# Mutating an antibody Fv against 3-dehydroquinate dehydratase

Target, bacterial 3-dehydroquinate dehydratase: MKFLIINGPNLNLLGKRQPEIYGRVSLDEINQQLKSLAAEYRVALEFFQSNSEGEIIDVLHRAGTDKTDIDCIILNPGALTHYSYALADAVAAISIPVIEVHLSNIYGREKFRRESVVASVATGQITGFGPASYIAAFYAALYLLGKEMRRI

Starting Fv, with VH and VL each numbered sequentially: VH: EVQLVESGAEVKKPGASVKVSCKASGYTFTDSAIHWVRQAPGQRLEWMGWIIVYYDKTKYSQKFQDRVTITRDTSASTAYMELSSLRSEDTAIYYCAREEIIEPNPEVFGEFGGMDYWGQGTLVTVSS VL: QSALTQPASVSGSPGQSITISCTGTSSDIGRYKEVSWFQQHPGKAPKLMLYDVSKRASGVSSRFSGSKSGNTASLTISGLQAEDEADYYCSSLDTGVNYVFGGGTKLTVL

Backbone model:
């Protein structure tokens, strides 16, 4: 079982930029938490971060081919989520489950940030739990793929 | 050369606890999980649990989860299994086994190598 | 049930091929590719022969091969040799990432 973790624009600066909004946890720290879970559940992970919309679209297309063994995508689109119909079309074009995540509660922010064009074509969305949004998405992916989870 | 060396045989009374050690050498201990598997005389192998050494995270078989504790000491390259409330049915050989967790680069995680190296086994005898 | 079913014994002559079956359910072998085979000589620790159905462990002869179909995994030993006489155990993940073992198969080389 393999998950692809995609992080969009500016997420390479996580933990350094605007910590009052996004917290002090870096992307590397989030990825380490995901690796710890992946080891526990015997899940392979691939990580990809880009500031380029086109590169993210290309990665989504590659993941959607029969040539990969990717079972689920966890996508933080960054600001692209609010306006990129090209990204939304890419998500809609593939049959692999895509879980959209955000660290901040996008619905509690500026009016233009309260819309996700990706949400309507994603399998689901998890927003507002900081780094735990990724952890929750990992467990949601396990559920979608029928893997037994440890009860809380 | 990868080696797992377990502690010596033990004789225990019912109701006691036993702690078996597993010292690893010949590889980077933190790049692995350590499994614990037992085999009663003439019986099948029975998985008890494991520890992911780097993350200090454990998973236990449902059968043993109330009685087993798996720990490690990274400075000693040693894993431990403690089984409490011993019964005569717990008489068995207790093995530790390594599973390598492979990370070929920072962007790719997870190649799992199976339980490829085993300790010599520790006989635990529970008798009154 | 969390046990895998193996034949109690199999036998073959030197140079022949034999196959050992390991039957589970849709909750273990039928779902997970994490299927392993172990060889155990008397008084010795188990030795990993195959993992992930068909991948040979380091130093294991190409005479050992594995496959899976539905809820059944198979170990095939070609060119049977006297040293192959041992007990063979299969294992699989089950639901919840616990590990289960088969009851073992005694291979006799005649």
């Amino acid at each position: 079982m393999k998950f692809l973790i995609i992080n969009g624009p500016n997420l390479n600066l996580l933990g350094k930029r605007q910590p009052e909004i996004y917290g002090r946890v870096s992307l590397d720290e989030i990825n380490q938490q995901l690796k710890s879970l992946a080891a526990e559940y015997r899940v392979a992970l691939e990580f990809f971060q880009s500031n380029s919309e086109g590169e993210i679209i290309d990665v989504l297309h590659r993941a959607g081919t029969d040539k990969t063994d990717i079972d689920c995508i966890i996508l933080n689109p960054g600001a692209l989520t609010h306006y990129s119909y090209a990204l939304a079309d890419a998500v809609a074009a593939i049959s692999i489950p895509v879980i959209e995540v955000h660290l901040s509660n996008i619905y509690g922010r500026e009016k233009f940030r309260r819309e996700s064009v990706v949400a309507s074509v994603a399998t689901g969305q998890i927003t507002g739990f900081g780094p735990a949004s990724y952890i929750a998405a990992f467990y949601a992916a396990l559920y979608l793929l029928g893997k037994e989870m440890r009860r809380i | 050369e990868v080696q797992l060396v377990e502690s010596g045989a033990e004789v225990k009374k019912p109701g006691a606890s036993v702690k078996v050690s597993c010292k690893a050498s010949g590889y980077t201990f933190t790049d692995s999980a350590i499994h614990w598997v037992r085999q009663a005389p003439g019986q099948r192998l029975e998985w008890m649990g494991w520890i992911i050494v780097y993350y200090d995270k454990t998973k236990y078989s449902q059968k043993f989860q109330d009685r087993v504790t798996i720990t490690r000491d990274t400075s000693a390259s040693t894993a431990y299994m403690e089984l409490s409330s011993l019964r005569s049915e717990d008489t068995a050989i207790y093995y530790c086994a390594r599973e390598e967790i492979i990370e070929p680069n920072p962007e790719v995680f997870g190649e799992f190598g199976g339980m490829d190296y085993w300790g010599q086994g520790t006989l635990v005898t529970v008798s009154s | 049930q969390s046990a895998l079913t193996q034949p109690a014994s199999v036998s073959g002559s030197p140079g022949q091929s034999i196959t050992i079956s390991c039957t589970g359910t849709s909750s273990d072998i039928g779902r997970y590719k994490e299927v392993s085979w172990f060889q155990q000589h008397p008084g010795k620790a188990p030795k990993l022969m195959l993992y992930d159905v068909s991948k040979r462990a380091s130093g294991v002869s190409s005479r050992f091969s594995g496959s899976k179909s539905g809820n059944t995994a198979s170990l095939t030993i070609s060119g049977l040799q006297a040293e192959d006489e041992a007990d063979y155990y299969c294992s699989s993940l089950d639901t919840g990432v616990n590990y289960v073992f088969g009851g073992g198969t005694k291979l006799t080389v005649l």

All structures and outcomes here come from computation, not from an assay.

## Step 1

Would VH p.Phe109Ile, in CDR-H3, be considered an affinity-maturing change?

Prediction: No, it erodes affinity. VH Phe109 rests against target Lys35, Ala38, Ala39 and Leu45. Isoleucine keeps the backbone hydrogen bond to Leu45 and reaches Phe47, but of the original packing partners only Lys35 remains. VH Glu103 also loses its salt bridge to Lys35. The smaller, branched side chain probably covers this patch less well.

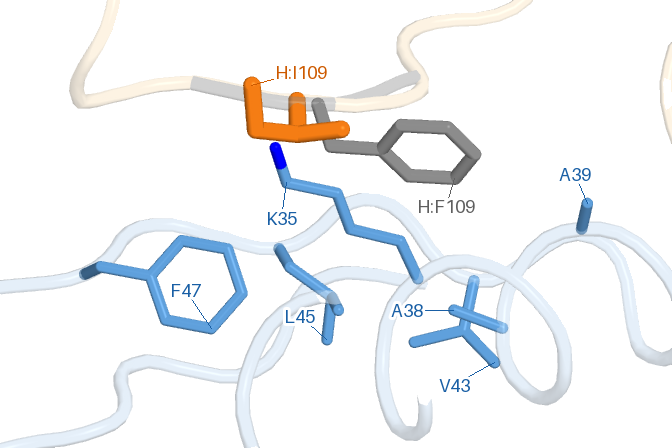
VH p.Phe109Ile near target Lys35, Ala38, Ala39, Leu45 and Phe47, with the old side chain gray, the new orange and the target blue. In every panel, a dashed line is a polar contact in that particular model; the text goes by what most predictions agree on, which may be fewer bonds.

## Step 2

What is the verdict on VH p.Ile102Val, in CDR-H3: tighter, looser or the same binding?

Prediction: About the same. Neither side chain holds a steady contact with the target, so removing a methylene group probably matters little. The starting design remains the parent.

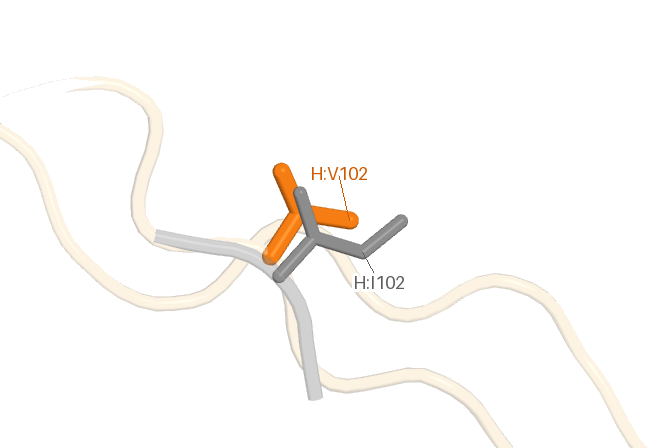
VH p.Ile102Val, with no target residue close enough to draw.

## Step 3

VH p.Glu107Asn, in CDR-H3: keep or toss, binding-wise?

Prediction: Keep; binding improves. The backbone hydrogen bond to target Phe47, a strand residue, persists, and asparagine now packs against Phe47 too. A shorter, neutral side chain may settle more easily beside this hydrophobic residue. This variant becomes the parent.

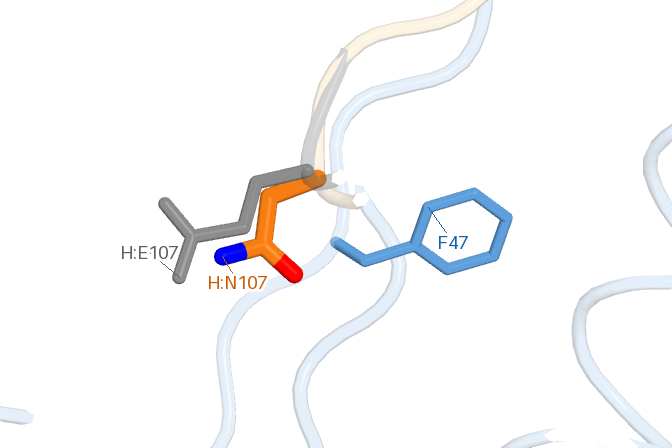
VH p.Glu107Asn beside target Phe47.

## Step 4

Does VH p.Pro106Arg, in CDR-H3, improve on the parent?

Prediction: No, they are roughly equal. The proline's backbone hydrogen bond to target Lys35 gives way to an arginine salt bridge with target Asp28, while VH Phe112 gains contact with target Val43. Gains and loss seem to cancel, and proline stays.

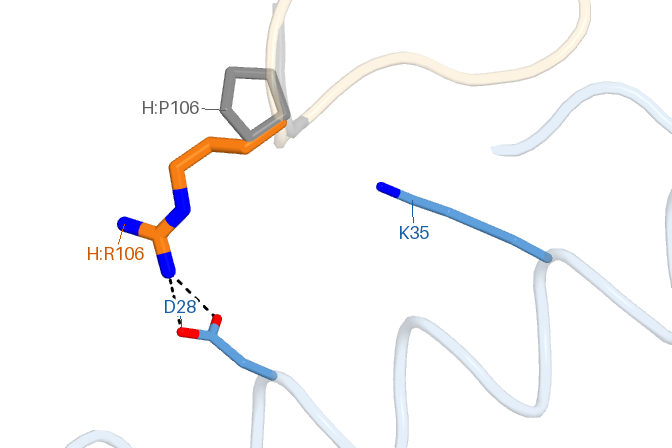
VH p.Pro106Arg with target Asp28 and Lys35.

## Step 5

Would VH p.Gly110Leu, in CDR-H3, mature affinity?

Prediction: No, affinity falls. Glycine only grazes target Ala44, whereas leucine lies against Ala38 and Ala39. However, VH Phe109 loses Ala39, and VH Pro106 loses its bond to Lys35. The added bulk may crowd the loop, so glycine stays.

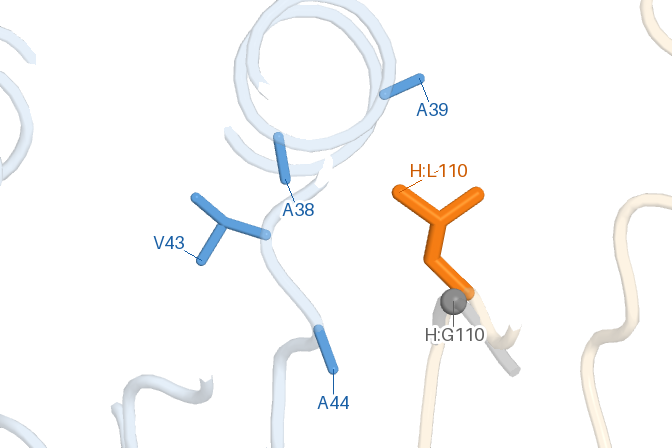
VH p.Gly110Leu near target Ala38, Ala39, Val43 and Ala44.

## Step 6

Tighter, looser or the same: how does VH p.Glu99Leu/p.Asn107Asp/p.Phe109Trp, all in CDR-H3, bind?

Prediction: Far looser. In the parent, VH Glu99 pairs with target Arg42, VH Asn107 lies against Phe47, and VH Phe109 covers the patch around Ala38. The variant cannot be placed reliably, so its contacts are unknown. Removing a salt bridge, adding a charge and enlarging a ring could each contribute, and all three mutations are dropped.

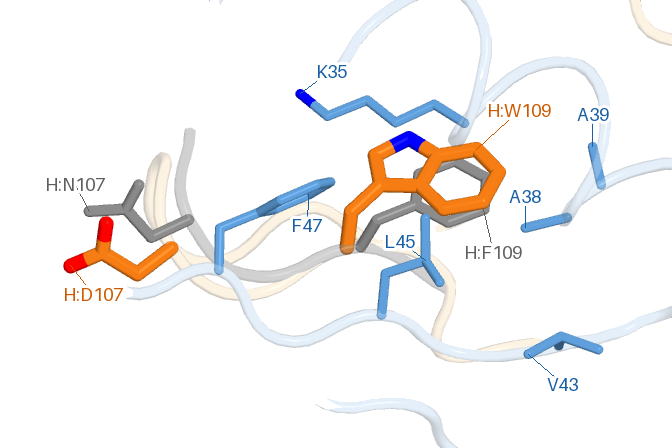
VH p.Asn107Asp/p.Phe109Trp with target Lys35, Ala38, Ala39, Leu45 and Phe47.

## Step 7

For binding, is VL p.Glu34Asp, in CDR-L1, one to keep or toss?

Prediction: Keep; binding strengthens. Glutamate forms a salt bridge with target Arg42, while the shorter aspartate has no steady contact here. Elsewhere, VH Lys57 gains a hydrogen bond to target Ser36 and VH Phe112 meets Val43. The Fv may seat better, though the local contacts do not explain the gain. This is the new parent.

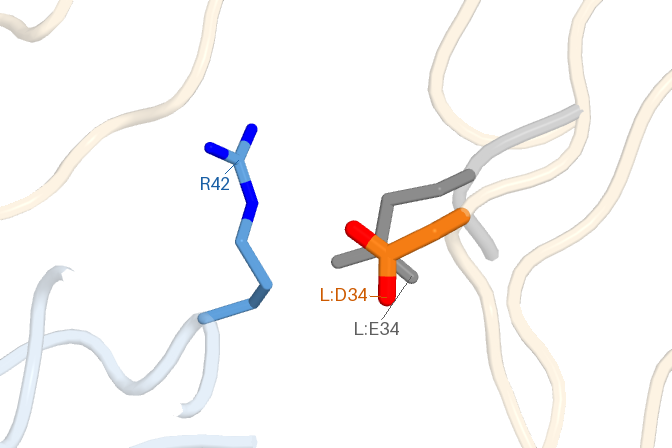
VL p.Glu34Asp near target Arg42.

## Step 8

Against this target, is VH p.Glu103Phe, in CDR-H3, an improvement on the parent?

Prediction: No, a large setback. Glutamate both packs against target Lys35 and pairs with its charge, while phenylalanine finds no lasting partner. VH Pro106 loses its bond to Lys35, and VH Asn107 its packing against Phe47. The salt bridge probably anchors this stretch of loop, so glutamate stays.

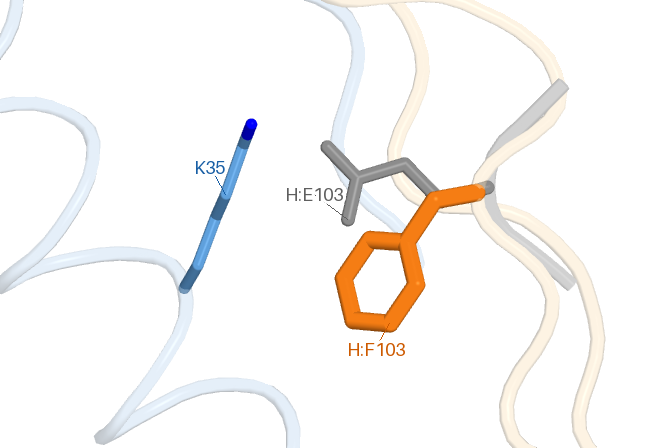
VH p.Glu103Phe near target Lys35.

## Step 9

Would VL p.Thr95Tyr, in CDR-L3, count as affinity-maturing?

Prediction: No, affinity stays flat. Both residues touch target Glu148 and hydrogen bond to it backbone to backbone, which may explain why the side chain matters little. A new bond from the VL Gly96 backbone to target Lys147 brings no clear benefit. Threonine stays.

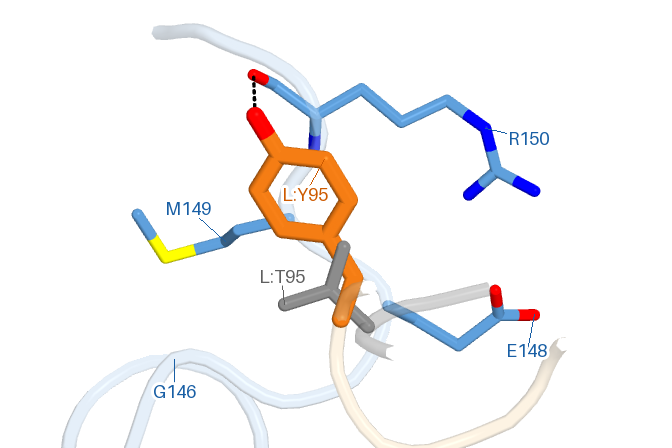
VL p.Thr95Tyr near target Gly146, Glu148, Met149 and Arg150.

## Step 10

What is the verdict on VH p.Phe109Trp alone: tighter, looser or the same?

Prediction: Looser. Tryptophan retains phenylalanine's contacts, and VH Trp50 gains one with target Arg42. Yet VH Pro106 loses its bond to Lys35, VH Asn107 its packing against Phe47, and VH Phe112 its contact with Val43. The larger ring may displace its neighbors. With isoleucine also faring worse, phenylalanine appears the best fit of the three and stays.

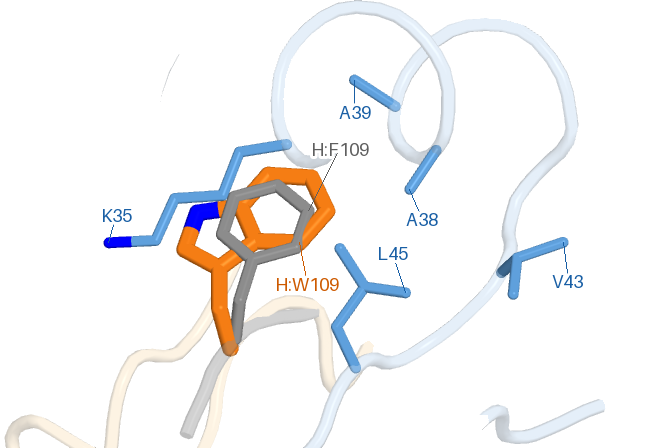
VH p.Phe109Trp against target Lys35, Ala38, Ala39 and Leu45.

## Step 11

VL p.Arg31Thr, in CDR-L1: keep or toss, binding-wise?

Prediction: Either; binding is essentially unaffected. Arginine only brushes target Leu145 and Gly146, and threonine makes no steady contact, so there seems little to lose. The parent is unchanged.

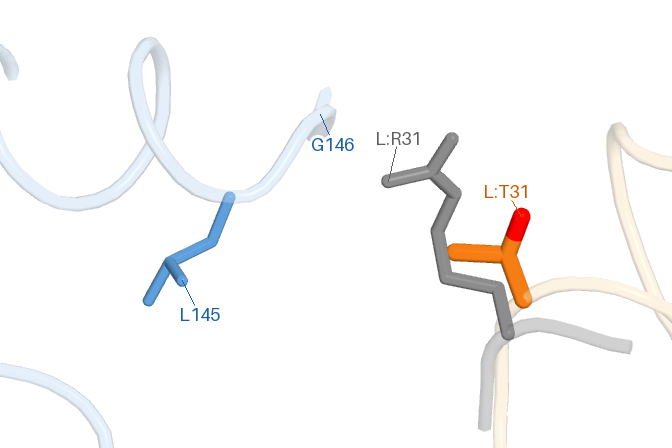
VL p.Arg31Thr near target Leu145 and Gly146.

## Step 12

Is VH p.Pro104Lys, in CDR-H3, combined with VL p.Val97Arg/p.Tyr99Trp, in CDR-L3, an improvement on the parent?

Prediction: Yes, a large one. VL Val97 touches target Arg42, whereas the longer arginine lies against target Tyr41 and hydrogen bonds to its backbone. At VL 99, tyrosine's hydrogen bond to Arg42 gives way to tryptophan packing, and a broad aromatic face generally suits arginine. VL Asp34 also gains contact with Arg42, and VH Ile52 with target Glu40.

VH 104 has no steady contact before or after. A closer fit around Tyr41 and Arg42 is a plausible cause, but no mutation can be credited alone. All three enter the parent.

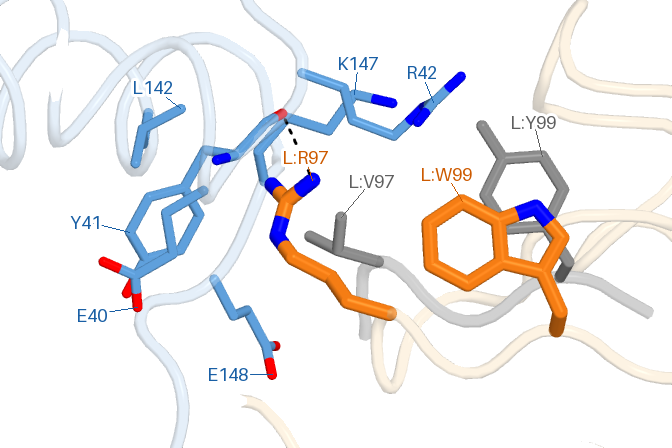
VL p.Val97Arg/p.Tyr99Trp near target Glu40, Tyr41 and Arg42.

## Step 13

Would VH p.Phe112Asp, in CDR-H3, be an affinity-maturing change?

Prediction: No, it sharply erodes affinity. Phenylalanine rests on target Ala39 and Arg42, while aspartate holds neither, despite Arg42's opposite charge. VH Glu111 moves onto both, but VL Asp34 loses its packing against Arg42 and VH Pro106 its bond to Lys35. The site seems to need a broad nonpolar surface, so phenylalanine stays.

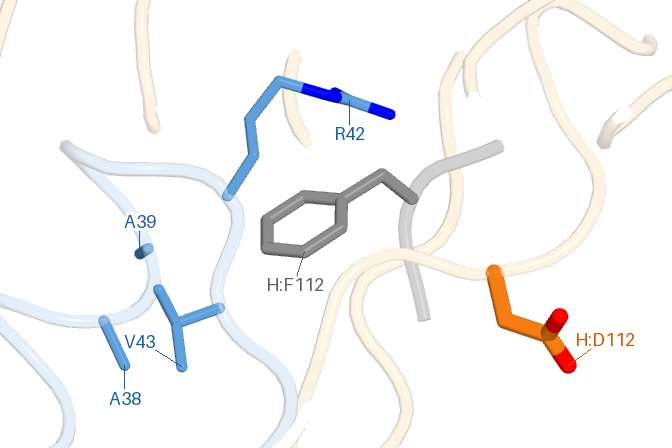
VH p.Phe112Asp near target Ala38, Ala39, Arg42 and Val43.

## Step 14

Tighter, looser or the same: how does VH p.Tyr55Thr/p.Phe112Trp with VL p.Tyr32Glu bind?

Prediction: Much looser. In CDR-H2, VH Tyr55 hydrogen bonds to target Gln32 and lies along Lys35 and Ser36, while threonine merely skims Ser36. In CDR-L1, VL Tyr32 rests on target Lys147, while glutamate makes no steady contact. VH Trp112 keeps phenylalanine's partners, Ala39 and Arg42.

VH Lys57 also loses its links to target Ser36 and Glu40, and a new salt bridge from VL Lys33 to target Asp69 does not rescue the variant. Losing both tyrosines is a likely cause, though no mutation is isolated. None is carried forward.

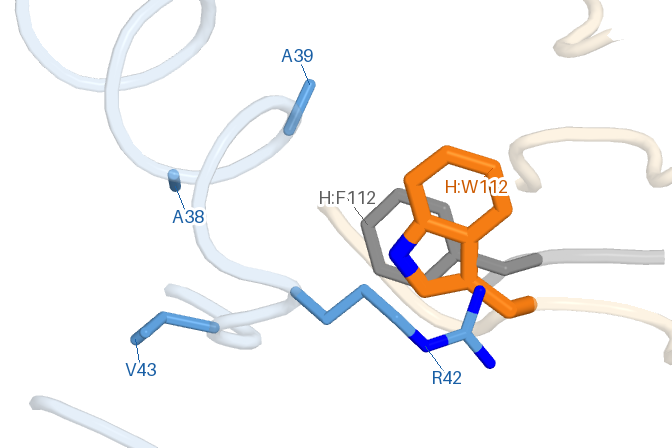
VH p.Phe112Trp near target Ala38, Ala39, Arg42 and Val43.

## The resulting design

The best design carries VH p.Pro104Lys/p.Glu107Asn and VL p.Glu34Asp/p.Val97Arg/p.Tyr99Trp. It is predicted to bind far better than the starting Fv, with a confidently modelled interface.

Final Fv: VH: EVQLVESGAEVKKPGASVKVSCKASGYTFTDSAIHWVRQAPGQRLEWMGWIIVYYDKTKYSQKFQDRVTITRDTSASTAYMELSSLRSEDTAIYYCAREEIIEKNPNVFGEFGGMDYWGQGTLVTVSS VL: QSALTQPASVSGSPGQSITISCTGTSSDIGRYKDVSWFQQHPGKAPKLMLYDVSKRASGVSSRFSGSKSGNTASLTISGLQAEDEADYYCSSLDTGRNWVFGGGTKLTVL

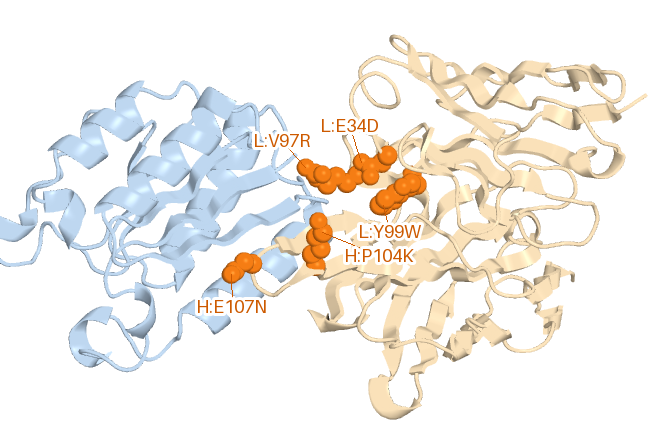
The final complex, with the target pale blue, the Fv pale orange and side chains that differ from the start as orange spheres.

## What this target wants

The predictions favor a binder that grips the target helix from Gln32 to Tyr41, the loop at Arg42 and the following strand. On the helix, they favor phenylalanine at VH 109 and VH 112, and glutamate at VH 103 to pair with Lys35. VH Tyr55 and VH Lys57 add polar links, though neither is tested alone. Along the strand, they favor backbone hydrogen bonds to Leu45 and Phe47, with neutral asparagine at VH 107.

Target Arg42 appears to suit acids and aromatic rings together. In the final model it forms salt bridges with VH Glu99 and VL Asp34 and packs against VH Phe112 and VL Trp99, while VL Arg97 holds neighboring Tyr41.

The predictions argue against isoleucine or tryptophan at VH 109, bulk at VH 110, an aromatic ring in place of the acid at VH 103, and an acid in place of the ring at VH 112. VH 102, VH 106, VL 31 and VL 95 tolerate the substitutions tried but gain nothing clear from them.